Biochemist: A tyrosine on a helix of galactoside O-acetyltransferase sits at the heart of this site, beside an exposed strand.

The target sequence is MIGKFKRWTFFRGLYMIFISYFGVRKRKLGYCGKNVILTPPITFGNPQNVYLYDNTQISYNSHISAVNARFIIKQNCCIAEGLTVHTGNHAMIVGRFCNNILESEKPKGYDADVVVESDVWIGCNVTLLSGVTVGRGAIVAAGAVVTNDIPPYSICGGVPAKFIKFKWTIEEIIKHEELLYMKEERFTKEQLDYYFTCFSPQGKNVKKSISIGET

The starting minibinder is RRRKFHLLETDNGLYLMVDGKFYYAPADSGYSLRYDSGDDVYYIRMRSDDRYYEFIAYDRGRRAYLRVRSR

A model of the two together, with the target as the first chain:
């Protein structure tokens, strides 16, 4: 018994090393843009659901599980080691053990795309959970667990991740975007006012705020 | 896929986010926002970028309908 477990564990160890280094193939991804850097060891559960755009990376000790939904990284991101991504969840049904609920039985909404927008900086050992979008230009602090969307040009962190502050003033963001993005791609002042009001409302007069579809 | 809908009304006007698409109507643009408590439905009429929009948002089922009419 013990000798058999040692041998099986040993060969499983060799297999995991092999898969983490040689199973990391750009051509198995759903999309791989220019100048994408993959630094093994990396584990991809469903590489066909992973979309990596230009000038971005996934670094060592990352674990990407894109079950039934996509993981998408837009252009020009800085992403440190140890990224964990899960696009899927077990269903929660009253009266059912979670391990007895089949994929065919899951209500809609338990699996959802994870999107990292352009110009995002993710610190080491960050976890991104099902359905979150990390907004353009945001910074996610090391060790954060992201359970809700992160607004553009914000700094967020913690478990669960919370908004800390915006990187820049609205005027500085507009200048940054004018230097880097085509006019059609840029955030407008009104879009930035929206985010600043939602997350840094000091001196703002909010009459109504209504959300549908949040968890 | 869940649809995400967020409506924000301020002194500057009406901001609407629907599945990542942004809409803005200034305060003086004549937008309307109505809630029907009987059906638990929001009705929004607004102009954004020279287009007229009618949105019907259901709280239950997490659906938003988008009707686009340009002038």
């Amino acid at each position: 018994m013990i000798g058999k477990f040692k041998r099986w564990t040993f060969f499983r160890g060799l297999y995991m090393i092999f898969i983490s280094y040689f199973g990391v193939r750009k051509r198995k991804l759903g999309y791989c843009g220019k100048n994408v850097i993959l630094t093994p060891p990396i584990t991809f559960g469903n590489p066909q659901n992973v979309y990596l755009y230009d000038n971005t990376q996934i670094s060592y000790n990352s674990h990407i599980s894109a079950v039934n939904a996509r993981f998408i990284i837009k252009q020009n991101c800085c992403i440190a080691e140890g990224l964990t991504v899960h696009t899927g969840n077990h269903a929660m049904i009253v009266g059912r053990f979670c391990n007895n609920i089949l994929e065919s039985e899951k209500p809609k909404g338990y699996d959802a795309d994870v999107v990292v927008e352009s110009d995002v900086w993710i610190g080491c050992n960050v976890t991104l959970l099902s359905g979150v979008t990390v907004g353009r230009g945001a910074i996610v602090a090391a060790g954060a667990v992201v359970t809700n969307d992160i607004p553009p040009y914000s700094i967020c962190g913690g478990v669960p991740a919370k908004f800390i502050k915006f990187k820049w003033t609205i005027e500085e963001i507009i200048k940054h975007e004018e230097l880097l993005y085509m006019k059609e791609e840029r955030f407008t002042k009104e879009q930035l006012d929206y985010y600043f009001t939602c997350f840094s409302p000091q001196g703002k007069n909010v009459k109504k705020s209504i959300s549908i579809g949040e968890t | 896929r869940r649809r995400k809908f967020h409506l924000l009304e301020t002194d500057n006007g009406l901001y609407l986010m629907v599945d990542g698409k942004f809409y803005y109507a200034p305060a003086d643009s004549g937008y309307s926002l109505r809630y029907d408590s009987g059906d638990d439905v929001y009705y929004i009429r607004m102009r954004s970028d020279d287009r007229y929009y009618e949105f019907i948002a259901y709280d239950r089922g997490r659906r938003a309908y988008l009707r686009v009419r340009s002038r």

How do they meet?

Structural biologist: Every structure and binding verdict here comes from prediction, not measurement. The binder's first strand pairs with the target strand running from K207 to I212, while binder H6, L8, Y15, M17 and F22 surround that tyrosine, Y194. Each mutant is built on, and compared with, the best design so far, the incumbent.

Biochemist: Binder L8, on the first strand, touches target Y194, T197 and V206; F22, on the third, touches E190, Q191 and Y194. What is the impact of L8M+F22V on binding strength?

Structural biologist: Predicted binding strength decreases. M8 additionally reaches target C198, but V22 loses E190. Valine may cover the helix less well than a ring, though either substitution could be responsible.

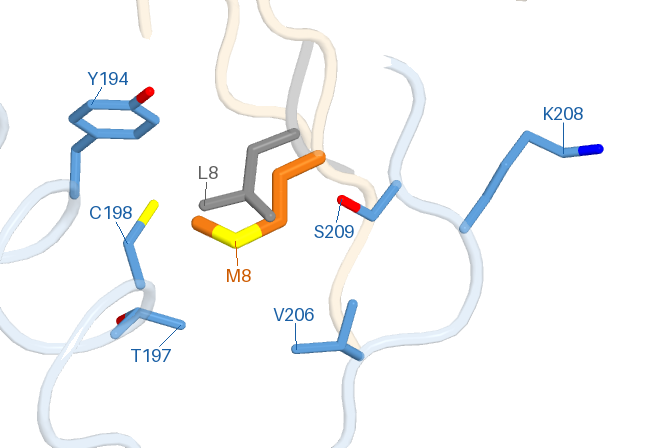
L8M beside target Y194, T197, C198 and V206, with the old side chain gray, the new one orange and target residues blue. In every panel, a dashed line is a polar contact in that particular model; the text counts only contacts that most of the models share.

Biochemist: Binder E9 pairs its backbone with target K207 and K208, and Y42, on the fifth strand, covers I210 and I212. Does E9Q+Y42D lose affinity?

Structural biologist: Yes, predicted affinity falls sharply. Q9 keeps the pairing, but D42 only grazes I212, and binder L7 loses its side-chain contact with I210. A carboxylate is probably a poor cover for two isoleucines.

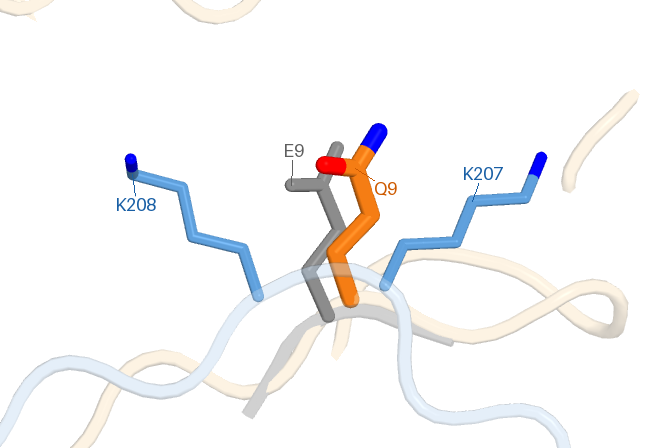
E9Q beside target K207 and K208.

Biochemist: Binder L7 lies against target I210, loop residue D11 hydrogen-bonds to N205 and salt-bridges K207, F22 meets the helix, and Y58 brushes I212. What does L7G+D11E+F22Y+Y58H do to affinity?

Structural biologist: It greatly lowers the computed affinity. G7 retains only backbone pairing, E11 loses the salt bridge, Y22 trades target E190 for a hydrogen bond to Y195, and H58 stays peripheral. Glycine may loosen the strand, but the effects are entangled.

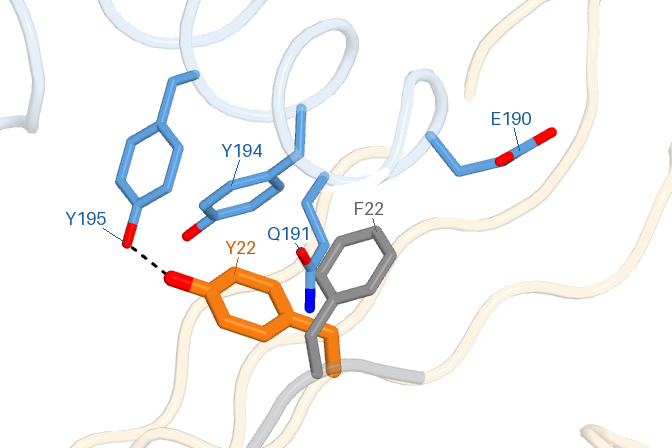
F22Y beside target E190, Q191, Y194 and Y195.

Biochemist: How does just D11E+F22Y, altering the binder's contacts with target N205, K207 and the helix, affect binding strength?

Structural biologist: Modelled strength decreases steeply, and no reliable bound arrangement emerges. This pair is therefore damaging even without glycine, although I cannot say which member matters more.

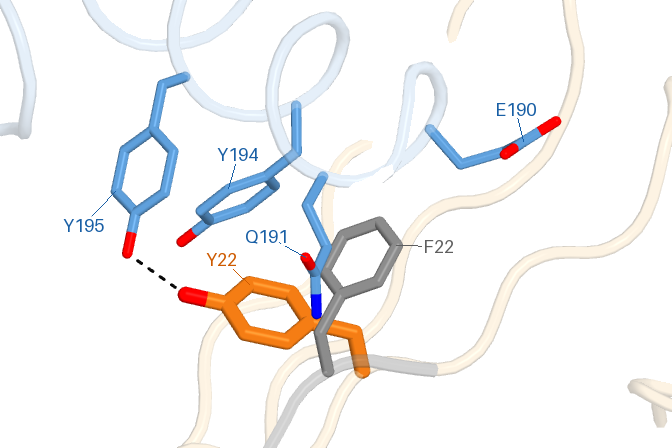
F22Y with target E190, Q191, Y194 and Y195.

Biochemist: Binder R2, near the amino terminus, touches target G109. With E9 pairing along the strand, F22 on the helix and Y42 over the isoleucines, does R2L+E9Q+F22T+Y42V lose affinity?

Structural biologist: Yes, a large loss is predicted. L2 moves to target G213, Q9 stays paired, T22 loses E190, and V42 still reaches both isoleucines. Replacing two rings with small side chains plausibly thins the packing.

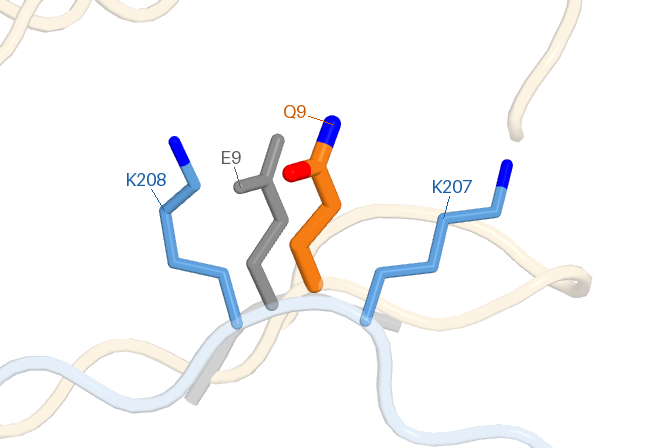
E9Q with target K207 and K208.

Biochemist: In the binder's loops, R3 skims target I212 and G213, and N12 has no lasting partner. What does R3P+N12R do to affinity?

Structural biologist: It raises predicted affinity, and this mutant becomes the incumbent. R12 salt-bridges target D193 and hydrogen-bonds to T197, despite nearby K204, while P3 rests against S211. Binder R2 gains T133 and D149, and K4 pairs with I212, though D11 loses its salt bridge. Arginine may anchor the loop while proline steadies the terminus; neither appears alone.

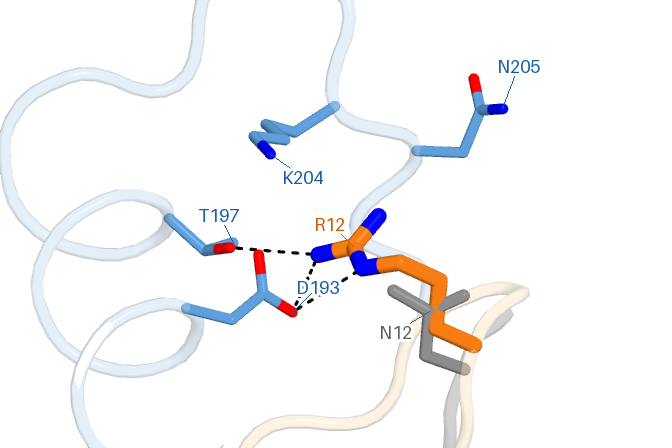
N12R beside target D193, T197, K204 and N205.

Biochemist: Binder R2 now holds target T133 and D149, F22 and Y24 share E190, and Y42 covers the isoleucines. What is the impact of R2L+F22N+Y24F+Y42R?

Structural biologist: Expected binding strength drops drastically, with no dependable placement of the binder. Removing a salt bridge while making two packing positions more polar could explain it.

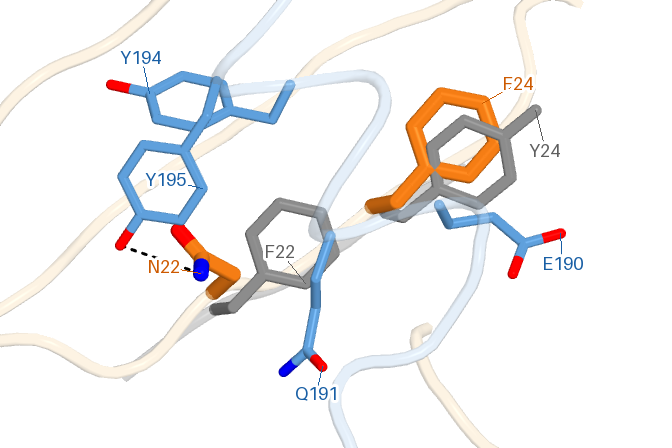
F22N+Y24F beside target E190, Q191, Y194 and Y195.

Biochemist: Binder M17, on the second strand, leans against target Y194, and E9 pairs with K207 and K208. Does E9Q+M17Q lose affinity?

Structural biologist: Yes, much of the predicted affinity is lost. Q9 stays paired and Q17 adds a hydrogen bond to Y194, but binder R2 loses its bonds to T133 and D149. Y194 may prefer a nonpolar neighbor here, or the lysines may favor glutamate's charge.

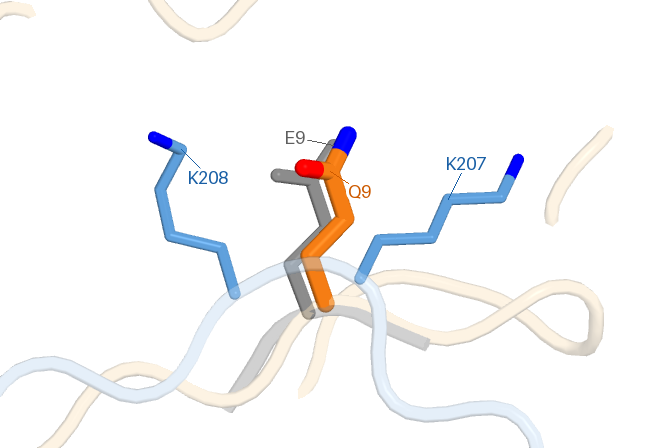
E9Q alongside target K207 and K208.

Biochemist: Binder K4 pairs with target I212, E9 with the lysines, D11 bonds to N205, and M17 touches Y194. What does K4E+E9N+D11Q+M17R do to affinity?

Structural biologist: It lowers modelled affinity severely. All four positions keep those partners, so their contacts explain little. Elsewhere, binder L8 loses target V206 and F22 loses E190, perhaps reflecting disturbed packing around the charged R17.

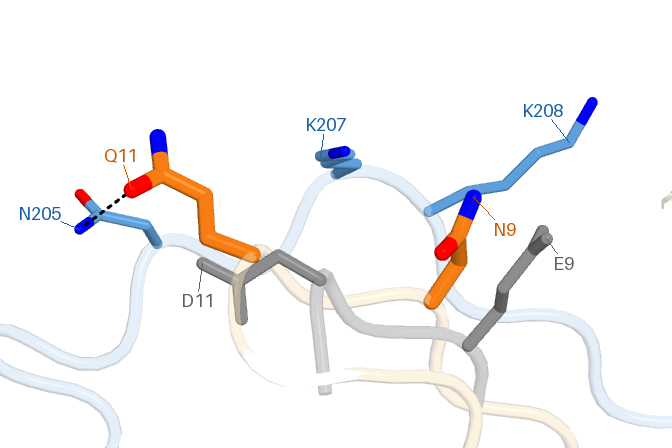
E9N+D11Q beside target N205, K207 and K208.

Biochemist: Binder L7 touches target I210 and fourth-strand L33 touches K208, while loop residue G20 and seventh-strand V68 have no steady partners. How does L7A+G20R+L33I+V68S affect binding strength?

Structural biologist: Predicted strength increases, and all four substitutions enter the incumbent. R20 salt-bridges target D149 and hydrogen-bonds to T133 and the G131 backbone. A7 keeps both pairing and packing with I210, I33 makes only glancing contact, and S68 stays clear. The arginine's new foothold seems the likeliest contributor, but it is not isolated.

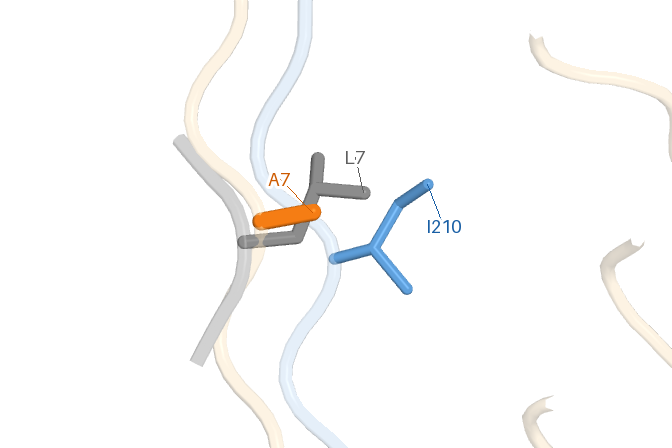
L7A beside target I210.

Biochemist: Binder Y15, on the second strand, lies against target E190, D193 and Y194 and hydrogen-bonds to D193; R20 holds that new foothold. Does Y15F+R20T lose affinity?

Structural biologist: Yes, computed affinity is lost. F15 keeps the packing without the hydrogen bond, and T20 makes no lasting contact. This suggests those polar links matter, without separating their shares.

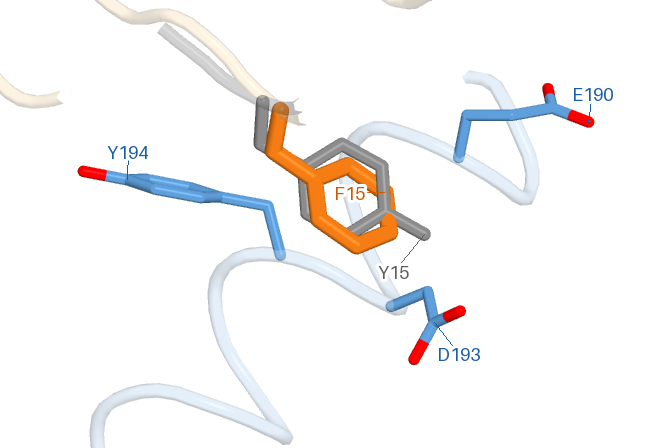
Y15F beside target E190, D193 and Y194.

Biochemist: Binder R2 engages target D149 and T215, H6 hydrogen-bonds to Y194 and S209, and Y42 and A64 both touch I212. What does R2Y+H6Y+Y42D+A64N do to affinity?

Structural biologist: It lowers predicted affinity greatly, leaving no trustworthy model of the complex. Tyrosine may be too large where histidine bridges helix and strand, and aspartate again replaces a ring at the hydrophobic patch.

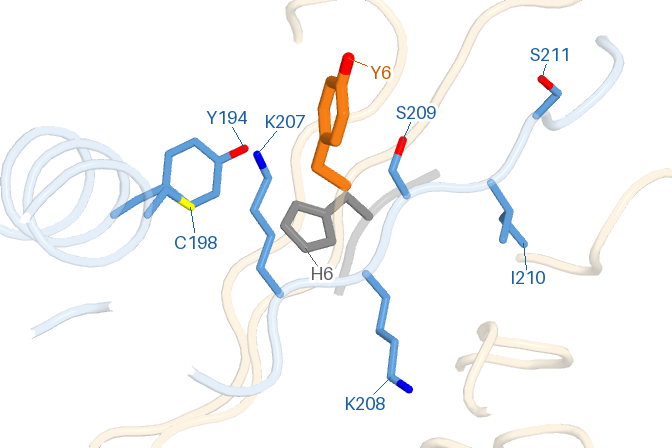
H6Y beside target Y194, C198, S209 and S211.

Biochemist: Binder P3 rests on target S211, and third-strand Y24 on E190. What is the impact of P3K+Y24R?

Structural biologist: Modelled binding strength decreases sharply, and the binder's position becomes uncertain. Arginine near E190 sounds attractive, but losing proline's rigidity or tyrosine's packing may outweigh any charge benefit.

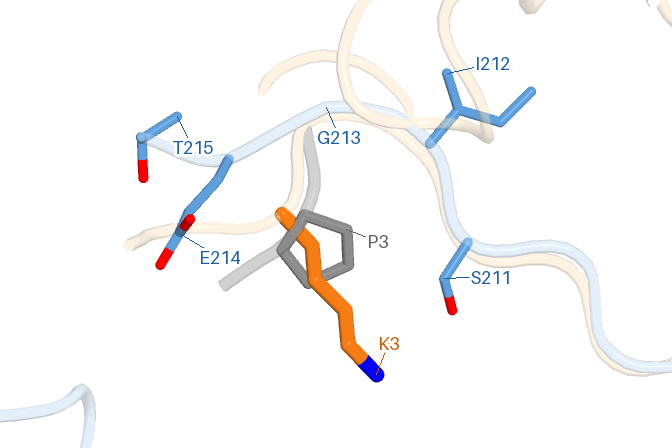
P3K laid onto the earlier design's pose, near target S211, I212, G213 and E214.

Biochemist: Binder R2 salt-bridges target D149 and pairs with T215, while F5 both pairs and packs with I212. Does R2E+F5I lose affinity?

Structural biologist: Yes, a loss is predicted. E2 gives up those partners and sits near target E214, a like charge. I5 keeps the backbone bond without the packing, and binder K4 unpairs from I212. I infer that this end of the strand frays.

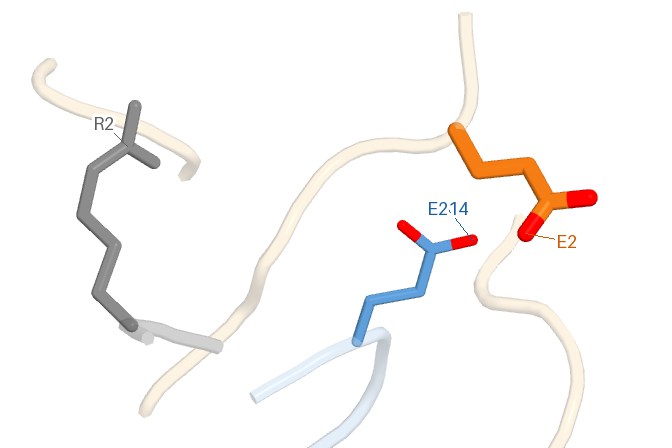
R2E near target E214, with the old binder laid onto the new pose.

Biochemist: Binder P3 touches target S211, L8 and F22 flank Y194, and Y42 covers the isoleucines. What does P3T+L8T+F22R+Y42F do to affinity?

Structural biologist: It lowers expected affinity by a wide margin, with no convincing bound structure to inspect. Stripping hydrophobic side chains from around Y194 is a plausible cause, and the conservative Y42F cannot be judged in this company.

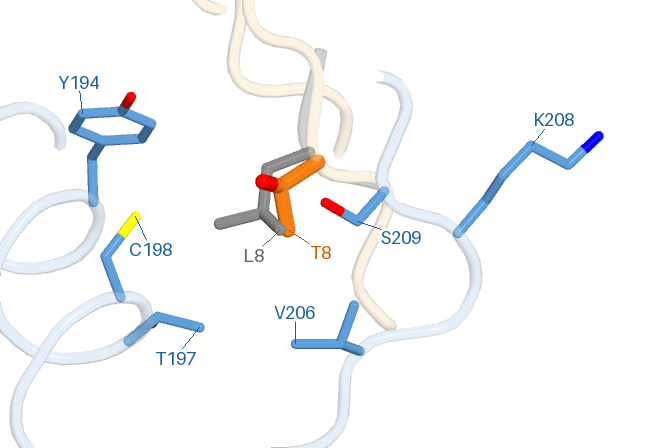
L8T laid onto the earlier design's pose, near target Y194, T197, V206 and S209.

Biochemist: Binder E9 lies along target K207 and K208, and R12 bonds to D193 and T197. How does E9D+R12E affect binding strength?

Structural biologist: Predicted strength decreases greatly, even though D9 salt-bridges target K207 and E12 salt-bridges K204. E12 also loses arginine's bonds and puts negative charge beside D193. New bridges to flexible lysines apparently cannot compensate, though shortening E9 may also cost something.

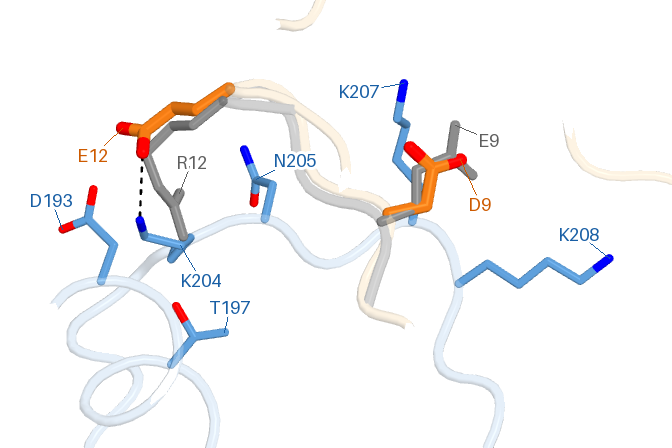
E9D+R12E beside target D193, T197, K204, K207 and K208.

Biochemist: Which design comes out best overall?

Structural biologist: The incumbent carrying R3P+L7A+N12R+G20R+L33I+V68S, which is predicted to bind far better than the start, with a confidently modelled interface.

Its sequence is RRPKFHALETDRGLYLMVDRKFYYAPADSGYSIRYDSGDDVYYIRMRSDDRYYEFIAYDRGRRAYLRSRSR

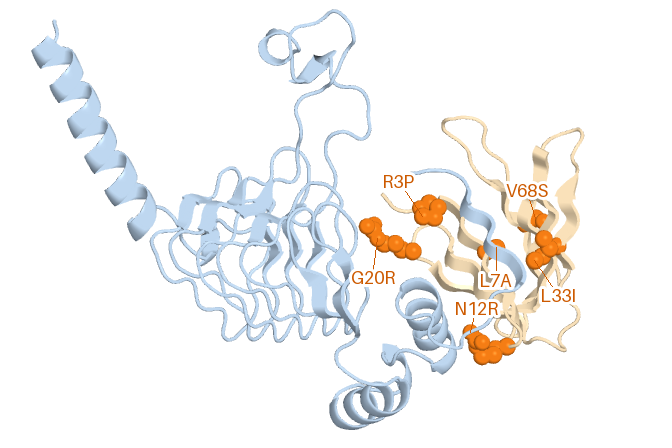
The whole final complex, with the target pale blue, the binder pale orange and side chains that differ from the start as orange spheres.

Biochemist: So what does this target want from a binder?

Structural biologist: The predictions favor a strand paired along target K207 to I212, with proline just before it at binder position 3, phenylalanine at 5 and glutamate at 9; alanine is tolerated at 7. Around target Y194 they favor a hydrogen-bonding H6, nonpolar L8 and M17, and aromatic Y15 and F22, with Y24 against E190. Binder Y42 supplies a broad cover for target I210 and I212.

At the edges, they favor arginines facing acids: binder R12 toward target D193, and R2 and R20 toward D149. They disfavor acids at binder positions 2, 12 and 42, and smaller or more polar replacements in the packing around Y194. Because substitutions always come in groups, each preference is an inference, and an added hydrogen bond or salt bridge does not by itself ensure better predicted binding.